A nanobody against the toxin RelE

The surface that this nanobody covered on RelE, an addiction module toxin from Actinomycetes, consisted of one face of a helix, the loop leading into it and the neighbouring strands. All structures and binding effects described here were computed, and none was measured.

Target sequence: MVTRKLKPAKVLQLARKAAREHGASIEEDPARGKGSHRLFHVRDRETGDHLASFTLTGHQRELSWMVLRSIETQLASIFGEKWMEEK

Starting nanobody: DVQLQESGGGSVQAGGSLTLSCTASGLDVRDHFMGWYRQAPGKERELIATIGPSGSADYKDSVQGRFIITRDNTGDNTKSTVTLQMNRLKPEDTAVYYCNTLDIRYQEETWGQGTRVTVSS

This is the structural model for those sequences.
Amino acid sequence: MVTRKLKPAKVLQLARKAAREHGASIEEDPARGKGSHRLFHVRDRETGDHLASFTLTGHQRELSWMVLRSIETQLASIFGEKWMEEK
Amino acid sequence: DVQLQESGGGSVQAGGSLTLSCTASGLDVRDHFMGWYRQAPGKERELIATIGPSGSADYKDSVQGRFIITRDNTGDNTKSTVTLQMNRLKPEDTAVYYCNTLDIRYQEETWGQGTRVTVSS
């Protein structure tokens, strides 16, 4: 369980680390909008198949617990349970 | 707009059980996480249980093994009822419990009005 709130940049760092460990890559879709929503796709490194997508805001503030849990859960089938609880 | 309807609070002695219910409507259930927060007197509101669109549940350590969150989606994916079964209740569980939904696409949250739970020694 995540015991501290995380900023978007840290979530992305953890996701990229988990992707490398699981044979996946993360690429940003350069979608732009008011409020700086950033869309990311997780792809299988060997096949290129799309495995999942997730969104992070572009601001530097800590994300809510529900947002953090939703991202952790959405990617758990790829990265394993509790992948955001690393170091 | 998303509408939340909460029920099930009340008073119980320590060791007892209560069930909270929250029905969300006006949403696409496939795009929403749901969960329960609680706020004890003098403390910050805390997330205690979540459940994803496919039924994947997660719990805060303080309630793990005692609380069970479940979800039933109906109405051609337009309604979702989330239930929190609270077992082996302790005085420390006394709080106002809030149902919460998150639209995954826009990270937009909607809150219930809160349901009081009191656990007596």

Residues are numbered sequentially along each chain, not by an antibody scheme. At the outset, the binder's Tyr37, Leu47, Asn100 and Leu102 surrounded Met66 on the target helix, and its Asp58 formed a salt bridge with target Arg69. Each variant was compared with its parent, the best design up to that point.

Swapping phenylalanine 33 to serine and asparagine 100 to tyrosine gave a variant predicted to bind far less strongly. In the parent, Phe33 of CDR1 lay against target Ser70 and Thr73, and Asn100 of CDR3 against target Met66. The variant could not be placed reliably, and either lost packing or added bulk may have been responsible.

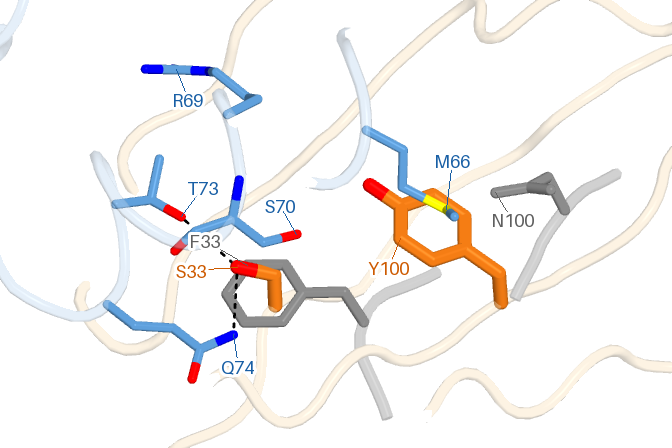
Phenylalanine 33 to serine and asparagine 100 to tyrosine, with old side chains gray, new ones orange, and target residues including Met66, Ser70 and Thr73 blue. Here and below, any dashes link polar atoms that lie close in one sampled model; the discussion ignores those that don't recur across predictions.

For asparagine 100 to tyrosine with tyrosine 106 to histidine, predicted affinity fell sharply. The binder's Tyr106 had only grazed target His37, so suspicion fell on the large ring introduced beside target Met66, although no dependable complex emerged to confirm it.

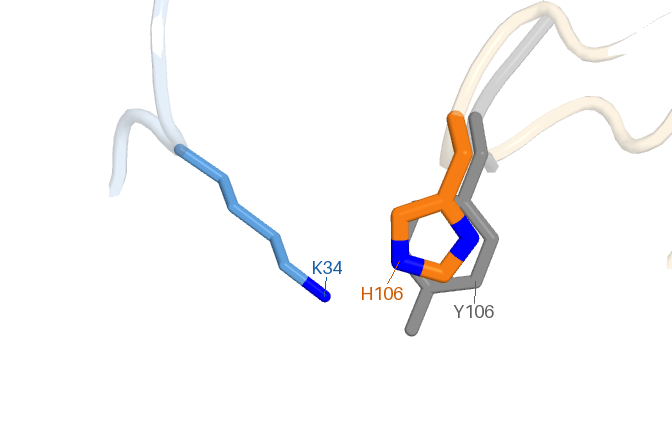
Tyrosine 106 to histidine, with target Lys34.

Swapping leucine 102 to arginine and glutamine 107 to valine greatly weakened modelled binding. The parent's Leu102 rested on target Met66 and Val67, while its Gln107 touched Val67 and hydrogen-bonded to the backbone of target Thr55. The new arrangement was uncertain, but arginine would bring charge to a nonpolar patch, and a valine side chain cannot hydrogen-bond.

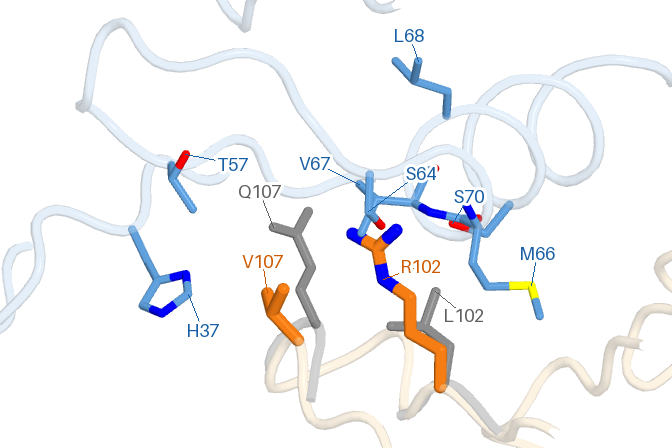
Leucine 102 to arginine and glutamine 107 to valine, overlaid on the parent's pose near target His37, Met66 and Val67.

In terms of predicted binding, asparagine 100 to methionine with glutamate 109 to tyrosine was far inferior to the parent. The swaps replaced a small neighbour of target Met66 and the carboxylate that hydrogen-bonded to target Ser64. No trustworthy pose was found, and the two effects could not be separated.

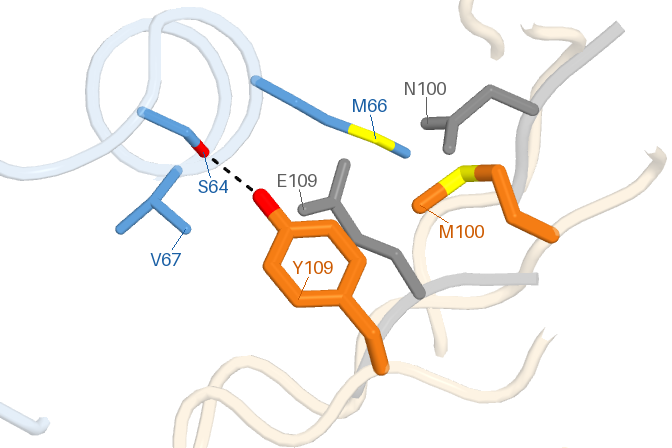
Asparagine 100 to methionine and glutamate 109 to tyrosine, with target Ser64, Met66 and Val67.

Once leucine 102 was changed to isoleucine and arginine 105 to asparagine, the binder was expected to grip more loosely. Its Ile102 still met target Met66 and Val67, and its Asn105 brushed target Thr55 as the arginine had. The contacts did not explain the loss.

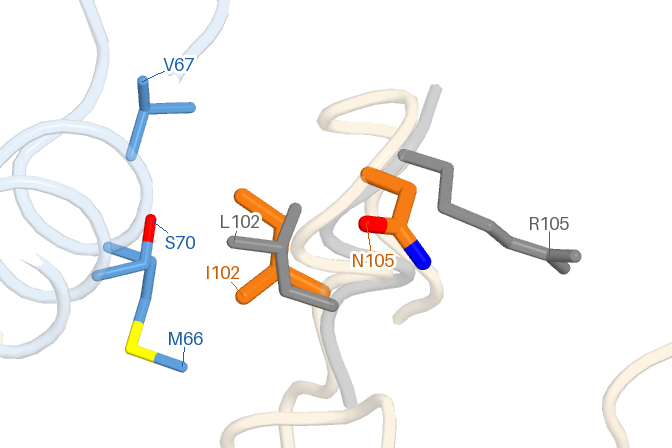
Leucine 102 to isoleucine and arginine 105 to asparagine, with target Met66, Val67 and Ser70.

With asparagine 100 to tyrosine and leucine 102 to tyrosine, the nanobody was predicted to bind much less strongly. Both original side chains touched target Met66. Two aromatic rings may have overfilled that space, though the variant's position remained unresolved.

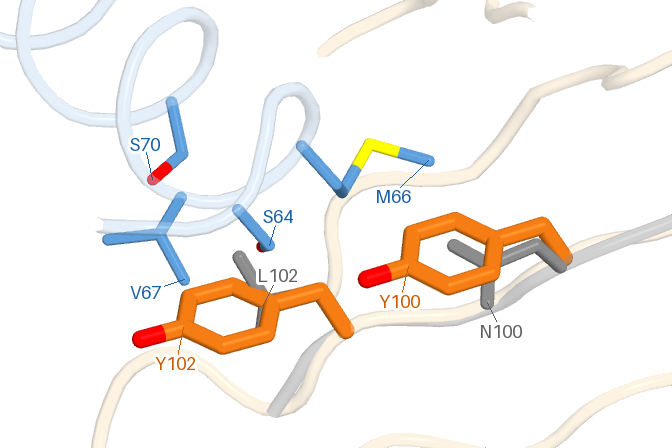
Asparagine 100 and leucine 102 each to tyrosine, overlaid on the parent's pose near target Met66 and Val67.

For leucine 102 to phenylalanine with isoleucine 104 to glutamate, computed affinity was greatly diminished. A rigid ring replaced the leucine on target Met66 and Val67, and a charge replaced a faint contact with target Gln74. Either could have hurt, and no reliable structure distinguished them.

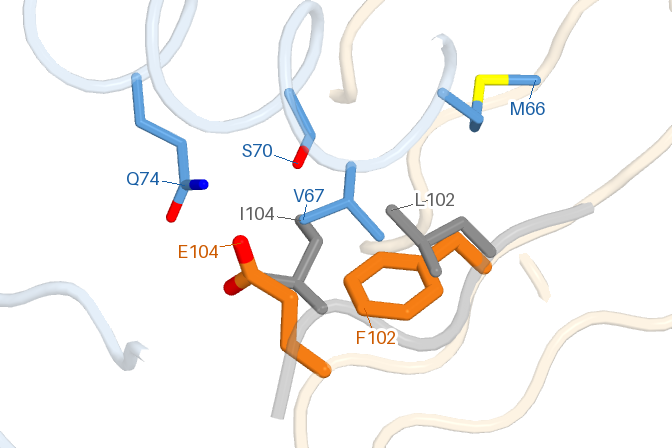
Leucine 102 to phenylalanine and isoleucine 104 to glutamate, overlaid on the parent's pose near target Met66, Val67 and Gln74.

Swapping leucine 102 to phenylalanine and glutamine 107 to isoleucine weakened predicted binding. The pose was again doubtful. The ring may have fitted poorly against target Met66 and Val67, while isoleucine offered no polar side chain to the strand at target Thr55.

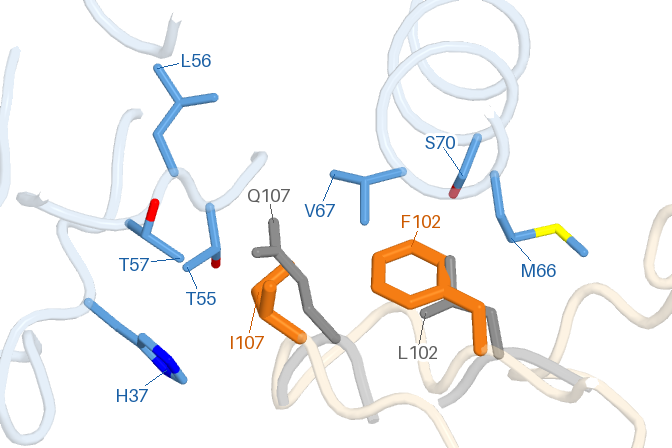
Leucine 102 to phenylalanine and glutamine 107 to isoleucine, with target Thr55, Met66 and Val67.

As a modelled binder, the variant combining phenylalanine 33 to leucine and glycine 35 to lysine fell far below the parent. The binder's Gly35 had sat just within reach of target Met66, where a long, charged side chain might be hard to house, and leucine offered target Ser70 and Thr73 less surface than the ring had. The new contacts could not be established.

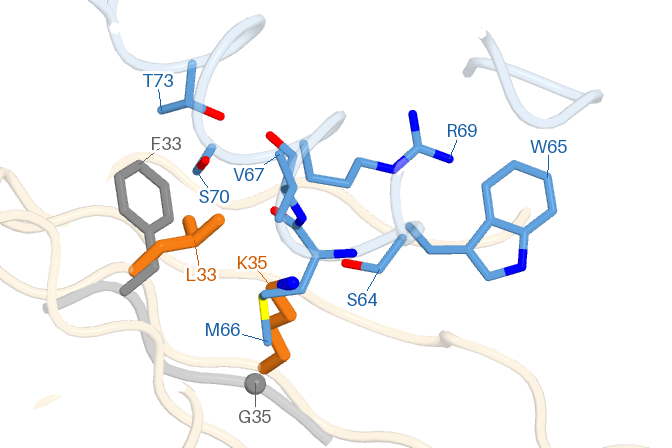
Phenylalanine 33 to leucine and glycine 35 to lysine, overlaid on the parent's pose near target Met66, Ser70 and Thr73.

After glycine 35 to asparagine and asparagine 100 to aspartate, the expected grip was much looser. Both positions bordered target Met66. No clear binding mode emerged, but burying an extra amide and a charge beside methionine would plausibly cost favourable contacts with water.

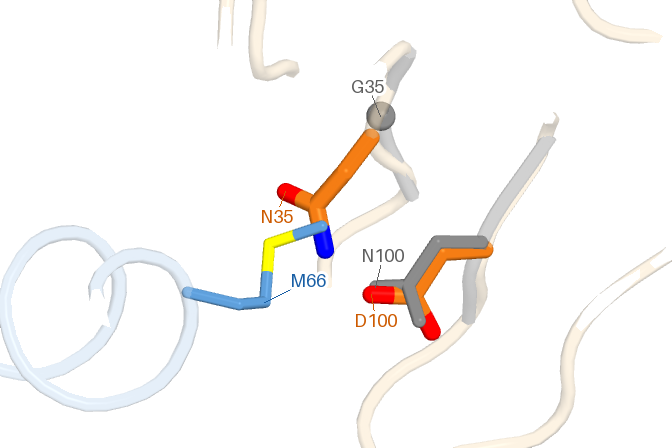
Glycine 35 to asparagine and asparagine 100 to aspartate, overlaid on the parent's pose near target Met66.

With tyrosine 106 to arginine alone, the nanobody was predicted to bind about as strongly as before. A glancing contact with target His37 became a backbone hydrogen bond, while the binder's Gln107 shifted its packing from target Val67 to Thr55. The side chain at 106 seemed to matter little here, and the swap was not kept.

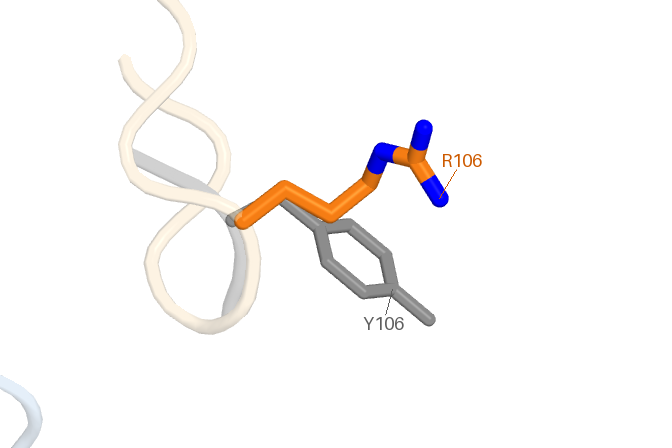
Tyrosine 106 to arginine, with no target residue near enough to be drawn.

For phenylalanine 33 to isoleucine with glutamine 107 to asparagine, modelled affinity dropped steeply. The complex was too uncertain to read. Isoleucine, branched near its backbone, may have fitted target Ser70 and Thr73 poorly, and the shorter amide may have fallen short of target Thr55.

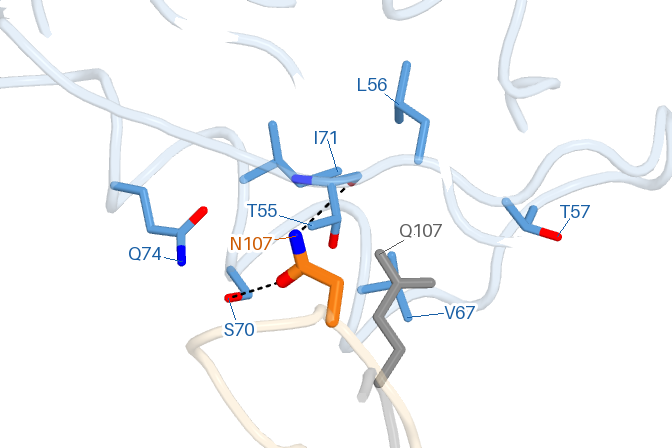
Glutamine 107 to asparagine, with target Thr55, Leu56, Thr57 and Val67.

Swapping serine 56 to glutamine and glutamate 109 to arginine severely weakened predicted binding. The binder's Ser56 had scarcely reached target Thr73, whereas its Glu109 hydrogen-bonded to target Ser64. The charge reversal was therefore the likelier cause, though it was not tested alone and the variant had no settled pose.

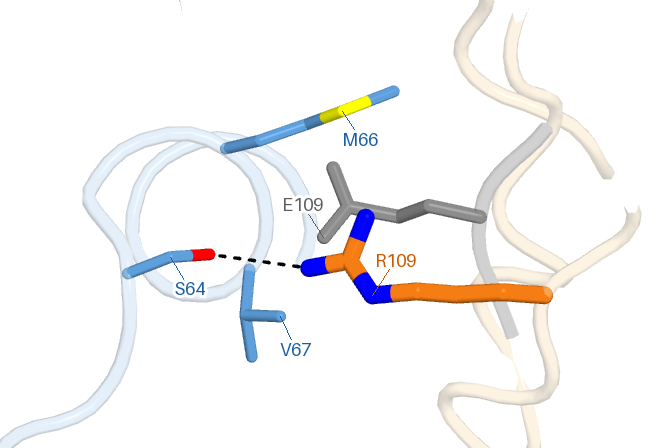
Glutamate 109 to arginine, with target Ser64, Met66 and Val67.

In computed binding, phenylalanine 33 to tryptophan made the nanobody inferior to its parent. The larger ring kept target Ser70 and Thr73 and also reached Met66, but the binder's Thr50 lost its packing against target Arg69. The extra bulk apparently gained one contact at a neighbour's expense.

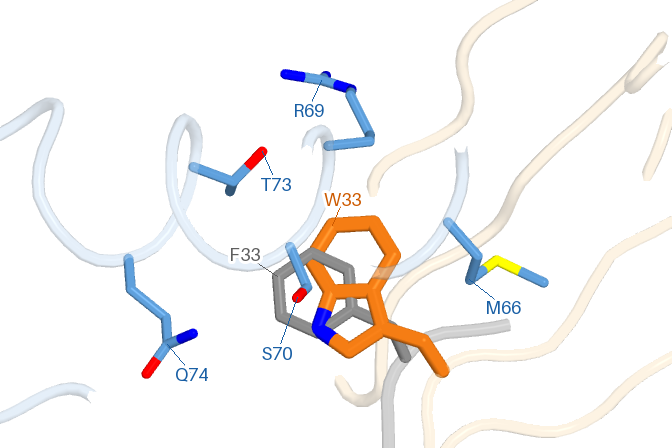
Phenylalanine 33 to tryptophan, with target Met66, Arg69, Ser70 and Thr73.

Once aspartate 31 was changed to asparagine and phenylalanine 33 to methionine, the binder was predicted to grip more tightly. Its Met33 gave up target Thr73, kept Ser70 and added Met66 and Arg69, while its Ile104 settled against target Gln74. A flexible, unbranched chain may have followed the helix better than a ring. Binder residue 31 made no lasting contact in either form, but an indirect contribution could not be excluded. This variant became the parent.

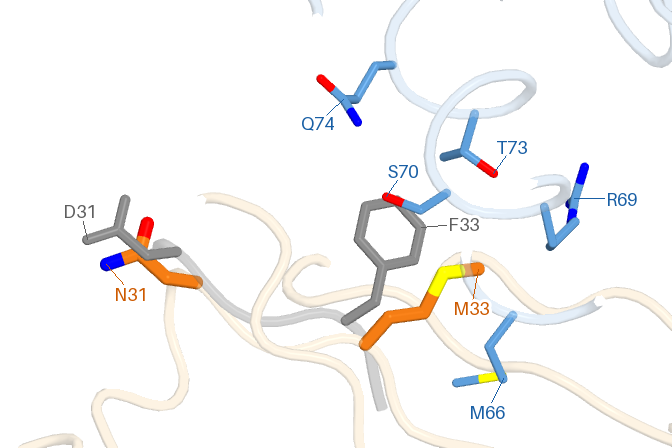
Aspartate 31 to asparagine and phenylalanine 33 to methionine, with target Met66, Arg69, Ser70 and Gln74.

With glutamine 107 to histidine added, the nanobody was expected to bind more strongly. Like glutamine, histidine touched target Val67 and hydrogen-bonded to Thr55, but it also lay against target His37. The binder's Arg105 gained a backbone hydrogen bond to target Thr55, although its Asp58 lost a salt bridge to target Lys82. A ring able both to pack and to hydrogen-bond apparently suited these strands, and the swap was carried forward.

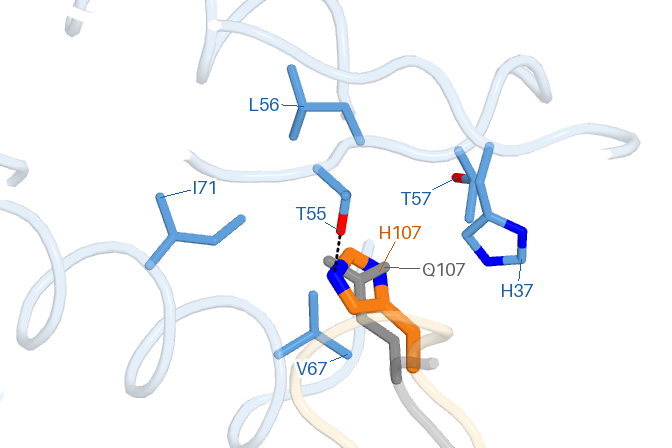
Glutamine 107 to histidine, with target His37, Thr55 and Val67.

For tyrosine 59 to phenylalanine with leucine 102 to tyrosine, predicted affinity was far below the parent's. The binder's Phe59 skimmed target Met1, as the tyrosine had, and also Trp65, while its Tyr102 added target Ser70 to Met66 and Val67. Its Thr50 reached target Met66, and its Asp58 regained target Lys82. However, framework Tyr37 lost its packing on target Trp65 and Met66 and its hydrogen bond to the Met66 backbone, which probably outweighed those gains.

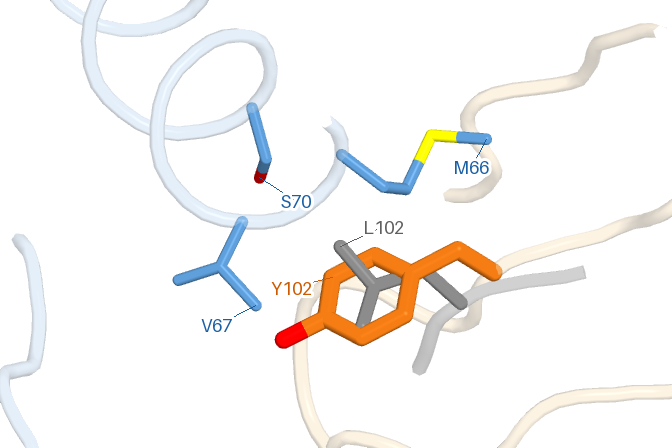
Leucine 102 to tyrosine, with target Met66, Val67 and Ser70.

Swapping serine 56 to lysine and tyrosine 106 to threonine strengthened modelled binding. In CDR2, Lys56 exchanged a marginal contact with target Thr73 for a salt bridge with target Glu81. The binder's Thr106 kept the backbone hydrogen bond to target His37 that tyrosine made in this parent. The new charge pair was the more evident explanation, though neither swap was tested alone. Both were kept.

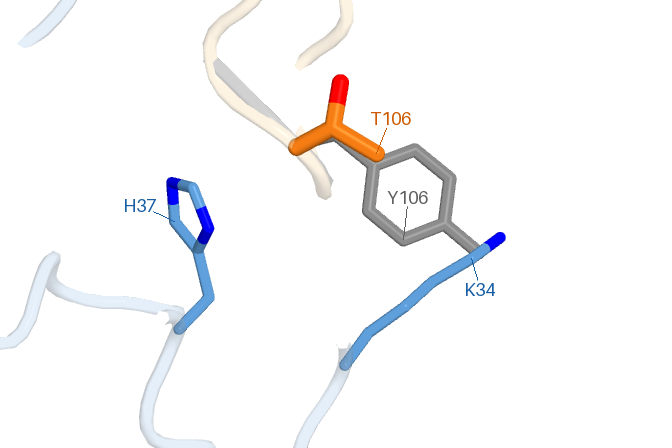
Tyrosine 106 to threonine, with target Lys34 and His37.

In terms of predicted binding, asparagine 100 to tyrosine with histidine 107 to asparagine left the nanobody far inferior to the parent. It removed the ring that met target His37 and Val67 and hydrogen-bonded to Thr55, and it again put bulk beside target Met66. Both changes may have contributed, but no credible pose was obtained.

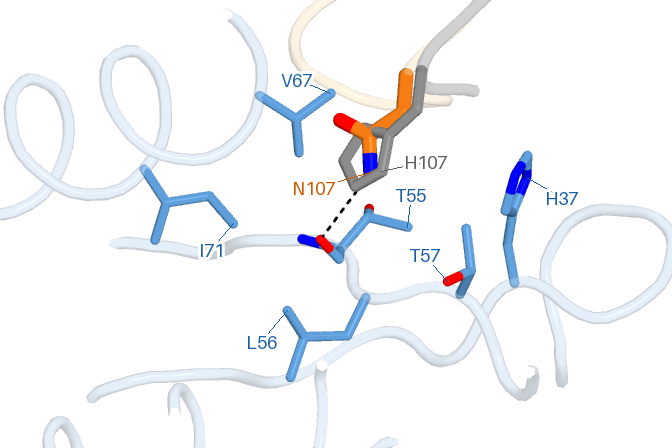
Histidine 107 to asparagine, with target His37, Thr55 and Val67.

The best design thus carried aspartate 31 to asparagine, phenylalanine 33 to methionine, serine 56 to lysine, tyrosine 106 to threonine and glutamine 107 to histidine. Its interface was modelled with confidence, and it was predicted to bind far better than the starting nanobody.

Final sequence: DVQLQESGGGSVQAGGSLTLSCTASGLDVRNHMMGWYRQAPGKERELIATIGPSGKADYKDSVQGRFIITRDNTGDNTKSTVTLQMNRLKPEDTAVYYCNTLDIRTHEETWGQGTRVTVSS

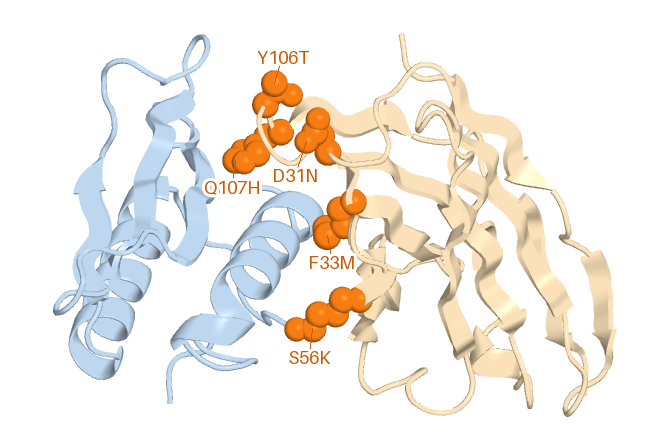
The whole final complex, with the target pale blue, the binder pale orange and the side chains that differ from the start as orange spheres.

Taken together, the predictions favoured a binder that enclosed target Met66 with Tyr37, Leu47, Asn100 and Leu102, and left Gly35 without a side chain. Along the target helix they favoured a flexible methionine at binder position 33, with Thr50 and Asp58 retained against target Arg69. At the strands they favoured a polar ring, histidine, at binder position 107, supported by backbone hydrogen bonds from positions 105 and 106, the latter accepting quite different side chains. Toward the target's loops, the preferred design offered Glu109 to target Ser64 and Lys56 to target Glu81.

The predictions disfavoured added bulk or charge around target Met66, tryptophan at binder position 33, aliphatic or shortened side chains at 107, and replacement of the binder's Glu109. Every variant altered at 35, 100 or 102 fared worse. Apart from the tryptophan, however, these warnings came from paired swaps, so they applied more firmly to the combinations than to any single residue.